The site considered here, on a DsrE/DsrF-like family protein from Limnohabitans sp., poses a mixed chemical problem. Its helices and strands present nonpolar side chains alongside arginines, histidines, glutamines and accessible backbone groups, so a binder must cover greasy surface while accommodating its polar neighbours. The structures and binding effects described are all model predictions, and experiments might show something different.

Target sequence: MSRTIFALLLALAFSGSGRAQDKAPLFINLASEGHRATMALTFGTRQLEQGHPVTFFINSEAARLVSRAYAKQYGKQQEMIENLLDKGAVILVAPMFMQENGVSPKDLMPGVTLSAPQTGSTYLYKPQTLTLSW

Starting 65-residue minibinder: HDEEEKKEMYEKAEKIFEILFEMMDEEFEKALKEGTPEARKELQQFIDEAAAIMEAIMEEVEEAS

Backbone model:
Amino acid sequence: MSRTIFALLLALAFSGSGRAQDKAPLFINLASEGHRATMALTFGTRQLEQGHPVTFFINSEAARLVSRAYAKQYGKQQEMIENLLDKGAVILVAPMFMQENGVSPKDLMPGVTLSAPQTGSTYLYKPQTLTLSW
Amino acid sequence: HDEEEKKEMYEKAEKIFEILFEMMDEEFEKALKEGTPEARKELQQFIDEAAAIMEAIMEEVEEAS
Repeated sequence: MSRTIFALLLALAFSGSGRAQDKAPLFINLASEGHRATMALTFGTRQLEQGHPVTFFINSEAARLVSRAYAKQYGKQQEMIENLLDKGAVILVAPMFMQENGVSPKDLMPGVTLSAPQTGSTYLYKPQTLTLSW
Repeated sequence: HDEEEKKEMYEKAEKIFEILFEMMDEEFEKALKEGTPEARKELQQFIDEAAAIMEAIMEEVEEAS
């Protein structure tokens, strides 16, 4: 087998395999707490398990979901958040929404990322990203 | 409500929620395949309606508790 033909076959194998495994990213804008938050976390978990990269942008009242100070109120949602992080989901919260809702940075759940404006844009504008709001 | 009646309400709600999540999964993949702004708008509308239905069911279940 010539070196040129061998190189072409390897390139096709890697290209095909990469495309077959890539799935569109899901960006979830999560502003609600309570039942809607549970629904969003459930849906994001389902899509992550199907192989879609998943990012949550936590804003508004939902900022309390990612604070250990609210663990009694949001225990089930925080367990879902920990599972999502363990499975490789990205969970972002902006300092402005933490400040507005009395969420201290020292209480932030491990693995949740403080989002500067540039950080949120990086995930939102990944190619083929679909955005849903809750 | 008695204990058996509450159990039946929770079981019914769980079945409805699983159907709605399966429908959301299907609508999500459909919107990805179509890839149009219109399909994305329709998906968000479906999500809003499903969430409202599930919220209403949970409120009814909690009131019966």

The binder's first helix lays Phe21, Met24 and Phe28 around target Phe43, while its second runs from target Leu130 past Trp134 to Arg36 and His35. At each step, a script makes one or more replacements in the parent, the best design so far.

## Step 1: Ala52Gln

Ala52Gln leaves predicted binding about the same, and the parent stays. This second-helix position only grazes target Arg36, whether it holds a methyl group or a longer amide, so glutamine appears to find no use for its hydrogen-bonding capacity.

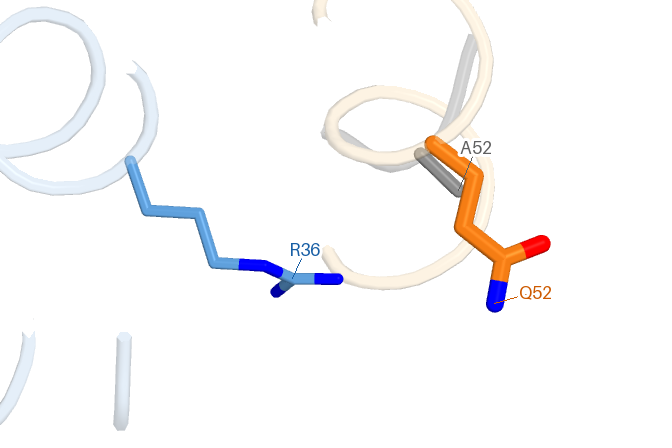
Ala52Gln beside target Arg36, with the old side chain in gray, the new one in orange and the target residue in blue. Throughout, dashed lines are the polar contacts of just the one model drawn; the discussion ignores those that don't recur across predictions.

## Step 2: Gln44Ser + Ala52Glu + Met54Leu

Gln44Ser + Ala52Glu + Met54Leu ranks far worse than the parent and is dropped. In the second helix, Gln44 hydrogen-bonds to the backbone of target Ser133, whereas the shorter serine merely brushes target Leu132. Binder Ile47 also loses its packing against Leu132, although Asp48 gains a salt bridge to target Arg36. Glu52 remains marginal, and Leu54 still meets target Met39. A looser hold on the target strand is a plausible cause, but no replacement is isolated.

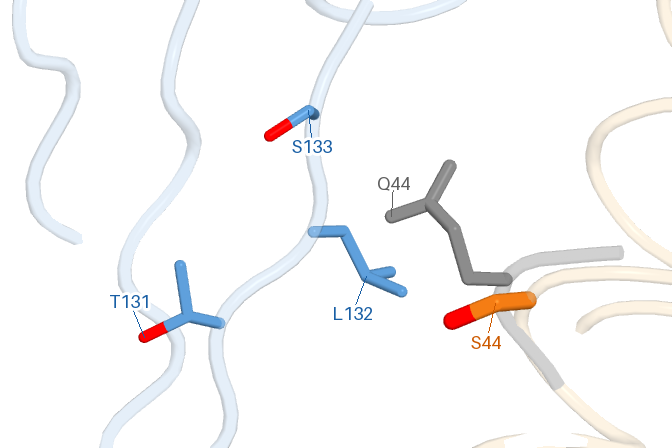
Gln44Ser beside target Thr131, Leu132 and Ser133.

## Step 3: Gln44Asp + Asp48Thr + Glu62Phe

Predicted affinity is far lower with Gln44Asp + Asp48Thr + Glu62Phe, so the parent is kept. Asp44, whose charged side chain cannot donate a hydrogen bond, loses the link to the target's Ser133 backbone. Position 48 remains peripheral. Phe62 gives up the hydrogen bond to target His35 without finding another partner, and binder Glu63 bonds to that histidine instead. Either loss could contribute.

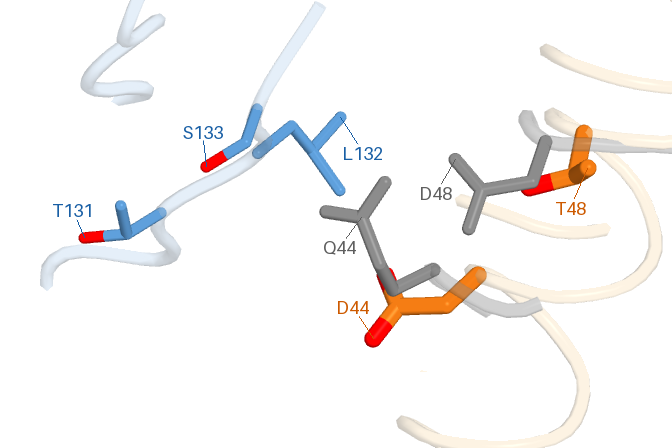
Gln44Asp + Asp48Thr with target Thr131, Leu132 and Ser133.

## Step 4: Phe21Tyr + Asp25Lys + Gln44Leu

Phe21Tyr + Asp25Lys + Gln44Leu is predicted to weaken binding greatly and is discarded. The variant cannot be placed reliably on the target, so its contacts are unknown. In the parent, Asp25 pairs with target Arg46 and hydrogen-bonds to target Gln47. Lysine might repel that arginine, and leucine at binder position 44 cannot reproduce glutamine's hydrogen bond.

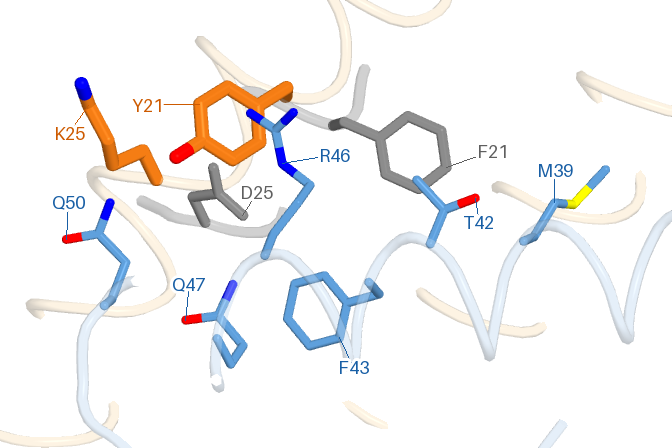
Phe21Tyr + Asp25Lys laid onto the parent's pose, with target Met39, Thr42, Phe43, Arg46, Gln47 and Gln50.

## Step 5: Phe28Met + Glu55Leu + Glu62Ser

With Phe28Met + Glu55Leu + Glu62Ser, predicted binding is much weaker, and the parent stands. Like Phe28, Met28 touches target Leu26, Phe43, Gln47, His52 and Leu130, though a flexible chain may fill this pocket less well than a ring. Leu55 lies against target His35, Arg36 and Met39 but loses the salt bridge to Arg36, which now pairs with binder Asp48. Ser62 loses the bond to His35. These effects cannot be separated.

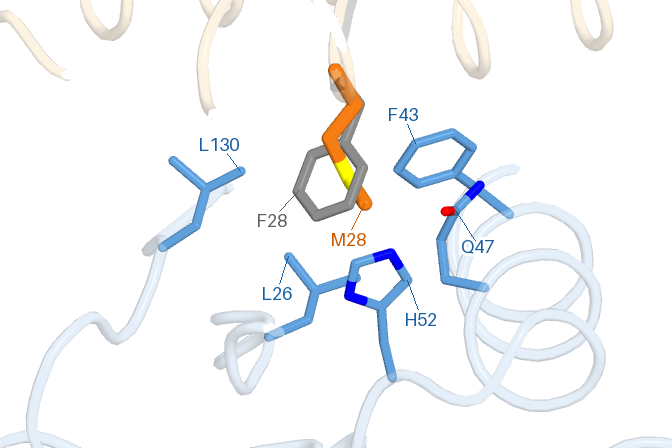
Phe28Met among target Leu26, Phe43, Gln47, His52 and Leu130.

## Step 6: Asp25Asn

Asp25Asn ranks worse and is not kept. The amide still hydrogen-bonds to target Gln47 and adds Gln50, but the salt bridge to target Arg46 disappears. Elsewhere, binder Glu29 loses its bond to target His52, while binder Met24 gains contact with target Met39. Because aspartate and asparagine are nearly the same size, the result suggests that the negative charge matters here.

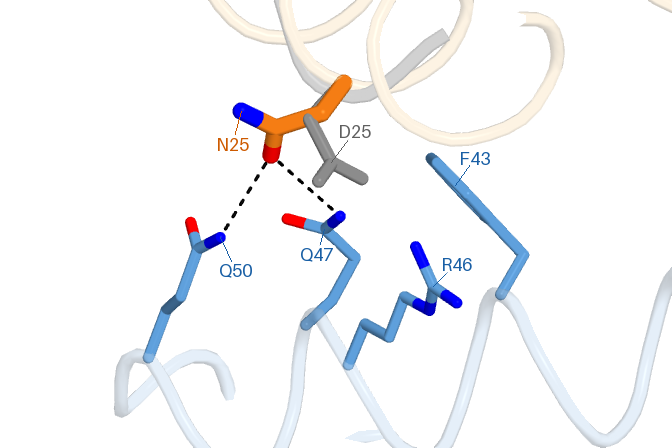
Asp25Asn with target Phe43, Arg46, Gln47 and Gln50.

## Step 7: Gln44Arg + Ala51Thr + Met58Gln

Gln44Arg + Ala51Thr + Met58Gln ranks about level with the parent, which stays. Arg44 hydrogen-bonds to the target backbone at Thr131 instead of Ser133. Thr51 retains alanine's contact with target Arg36, reaches Met39 and hydrogen-bonds to Trp134. Gln58, like methionine, rests against target His35. The replacements could each be neutral, or their effects could cancel.

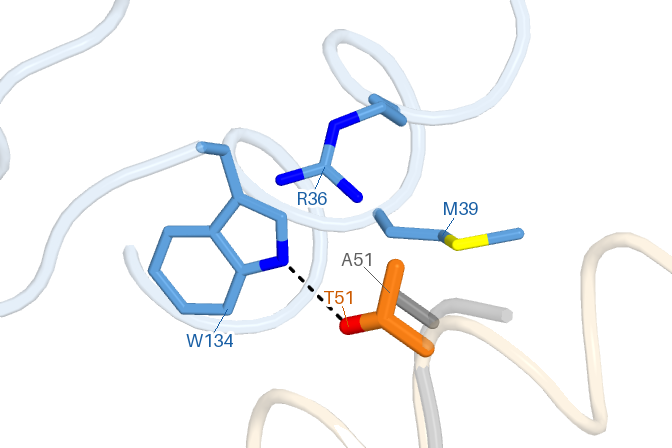
Ala51Thr with target Arg36, Met39 and Trp134.

## Step 8: Glu18Ser

Predicted affinity is essentially unchanged by Glu18Ser, and the parent is retained. Serine removes a salt bridge between the first helix and target Arg46 and makes no lasting contact of its own. That bridge seems dispensable, perhaps because binder Asp25 already pairs with the same arginine.

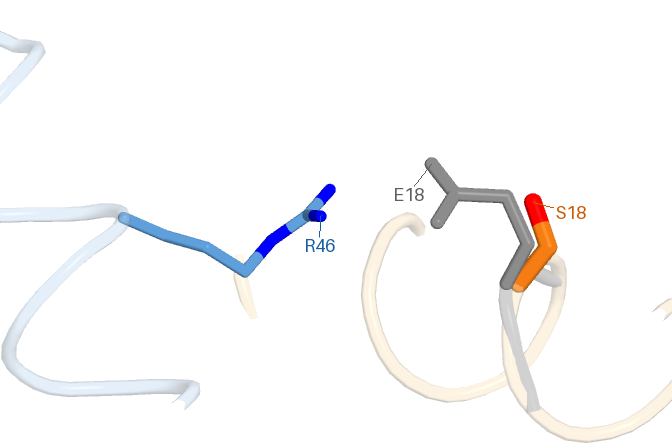
Glu18Ser beside target Arg46.

## Step 9: Leu32Ser + Gln44Leu + Glu55Gln

Leu32Ser + Gln44Leu + Glu55Gln is predicted to diminish binding sharply and is set aside. Ser32 only skims target Ala24 and Leu130, where leucine packs, and binder Leu43 also loses Leu130. Leu44 trades the bond to target Ser133 for nonpolar contact with Leu132. Gln55 rests against target His35 instead of pairing with Arg36, and binder Asp48 again takes over that salt bridge. The penalty could come from several of these changes.

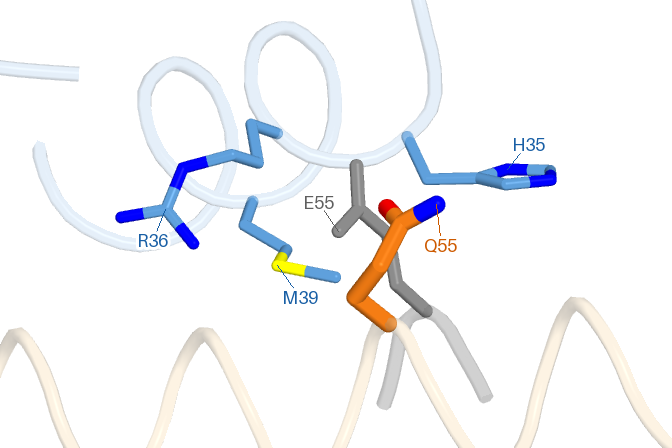
Glu55Gln with target His35, Arg36 and Met39.

## Step 10: Phe21Tyr

On its own, Phe21Tyr ranks about the same and is not adopted. The ring stays against target Met39, Thr42 and Arg46, although it no longer packs against Phe43. The added hydroxyl is tolerated, which points to the other replacements, or the combination, as the trouble in step 4.

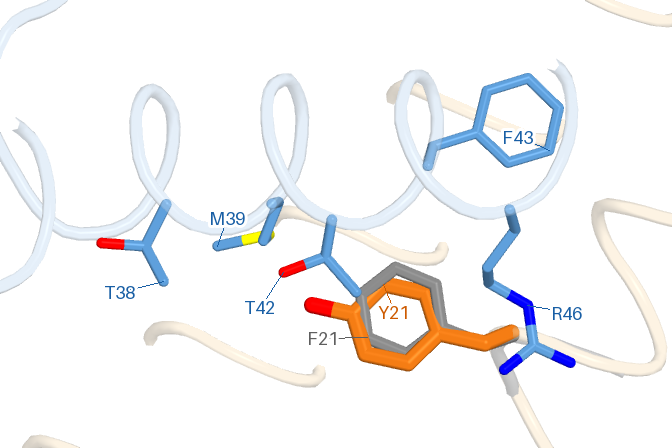
Phe21Tyr among target Thr38, Met39, Thr42, Phe43 and Arg46.

## Step 11: Ala51Thr

Ala51Thr alone is predicted to strengthen binding, and this variant becomes the parent. Alanine contacts only target Arg36, whereas threonine also meets Met39 and hydrogen-bonds to Trp134. Its methyl and hydroxyl groups seem well matched to a spot that is both greasy and polar. The same contacts appear in step 7, suggesting that the accompanying replacements there offset the benefit.

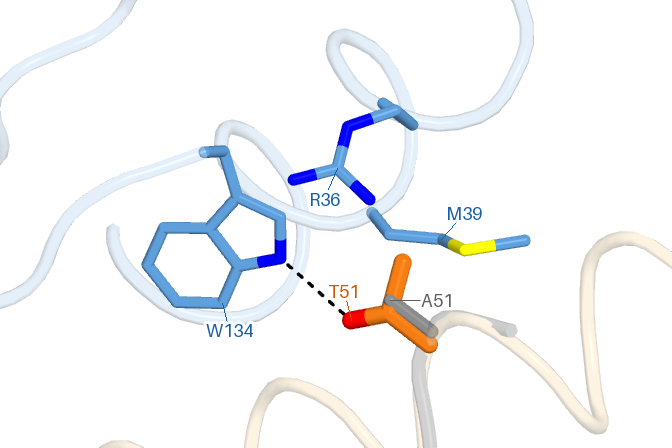
Ala51Thr beside target Arg36, Met39 and Trp134.

## Step 12: Leu32Ala + Ala56Pro + Met58Leu

Predicted affinity is higher with Leu32Ala + Ala56Pro + Met58Leu, and all three join Thr51 in the new parent. Leu58 keeps the contact with target His35 and adds Met39, while binder Glu59 gains a hydrogen bond to His35. Ala32 largely withdraws from target Ala24 and Leu130, and binder Leu43 loses Leu130 too. Position 56 has no persistent target contact as either residue, though proline could bend the second helix. A closer fit around His35 may explain the gain, but no single replacement can be credited.

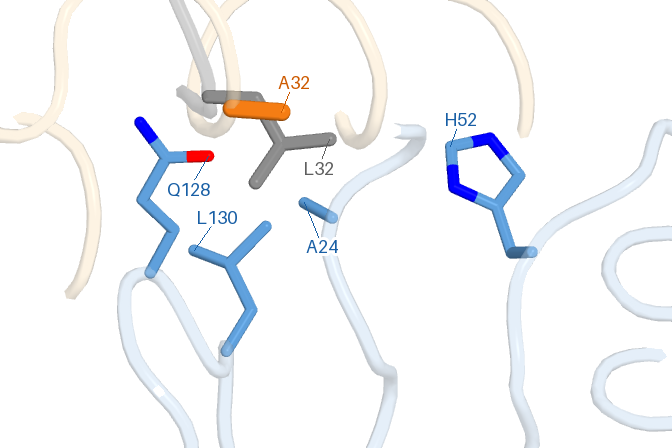
Leu32Ala with target Ala24, His52, Gln128 and Leu130.

## Step 13: Phe28Asn + Glu29Phe + Glu55Arg

Phe28Asn + Glu29Phe + Glu55Arg ranks far worse than the new parent and is rejected. No dependable bound arrangement emerges, so explanations rest on the parent's contacts. Asparagine would probably underfill the pocket occupied by binder Phe28, Phe29 cannot keep glutamate's hydrogen bond to target His52, and Arg55 would bring positive charge close to target Arg36.

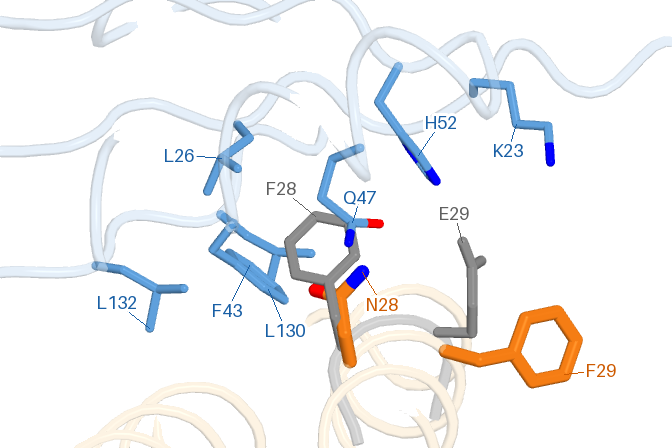
Phe28Asn + Glu29Phe laid onto the parent's pose, with target residues including Leu26, Phe43, Gln47, His52 and Leu130.

## Step 14: Glu59Asn

Glu59Asn makes little difference to predicted binding, so the parent keeps glutamate. Both side chains hydrogen-bond to target His35, which suggests that this contact does not depend on a negative charge.

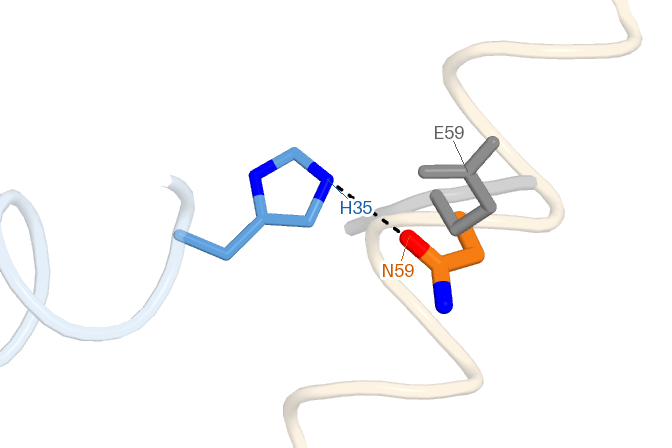
Glu59Asn beside target His35.

## Step 15: Gln44Asn

With Gln44Asn, predicted affinity holds about steady, and the parent is unchanged. Glutamine lies against target Leu132 and Ser133 and bonds to the Ser133 backbone, while the shorter asparagine bonds to the Thr131 backbone. Either attachment to the strand appears acceptable.

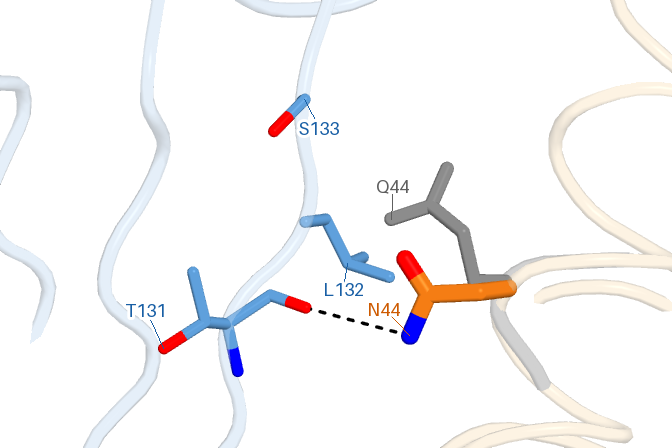
Gln44Asn, with the parent laid onto the new pose, beside target Thr131, Leu132 and Ser133.

## Step 16: Glu18Asp

Glu18Asp ranks on a par with the parent and is not carried forward. In this parent, Glu18 makes only glancing contact with target Arg46, and the shorter aspartate has no lasting partner. As in step 8, the position seems to contribute little.

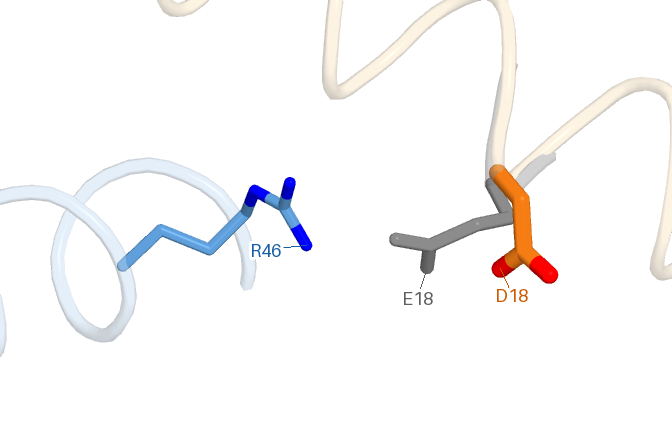
Glu18Asp beside target Arg46.

## The resulting design and what the predictions favor

The best design is the variant from step 12, which ranks better than the start and has a confidently predicted interface. It carries Leu32Ala + Ala51Thr + Ala56Pro + Met58Leu.

Final sequence: HDEEEKKEMYEKAEKIFEILFEMMDEEFEKAAKEGTPEARKELQQFIDEATAIMEPILEEVEEAS

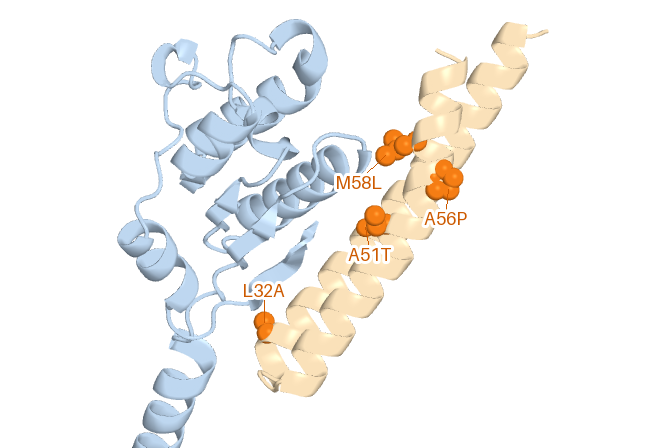
The final complex, with the target in pale blue, the binder in pale orange and side chains that differ from the start as orange spheres.

On the binder's first helix, the predictions favor an aromatic ring at position 21 and a negative charge at 25, facing target Arg46. Met24 and Phe28 cover target Phe43, with Phe28 filling the pocket that extends to Leu26 and Leu130. Keeping that ring is prudent, although it is only ever replaced in combinations.

On the second helix, the clearest preference is threonine at 51, reaching target Met39 and Trp134. Position 44 appears to suit a donor that reaches the target's strand backbone, as glutamine, asparagine and arginine do. Binder Leu43, Ile47, Met54 and Leu58 supply nonpolar cover from target Leu132 to His35, and polar side chains at binder positions 59 and 62 bond to that histidine. Binder positions 18 and 52 look permissive, and 32 does not need a large side chain.

The predictions argue against removing the charge of binder Asp25. Less certainly, because the evidence comes from combined replacements, they also disfavor reversing that charge, placing serine, aspartate or leucine at 44, shrinking Phe28 to a polar residue, or giving up Glu55 beside target Arg36.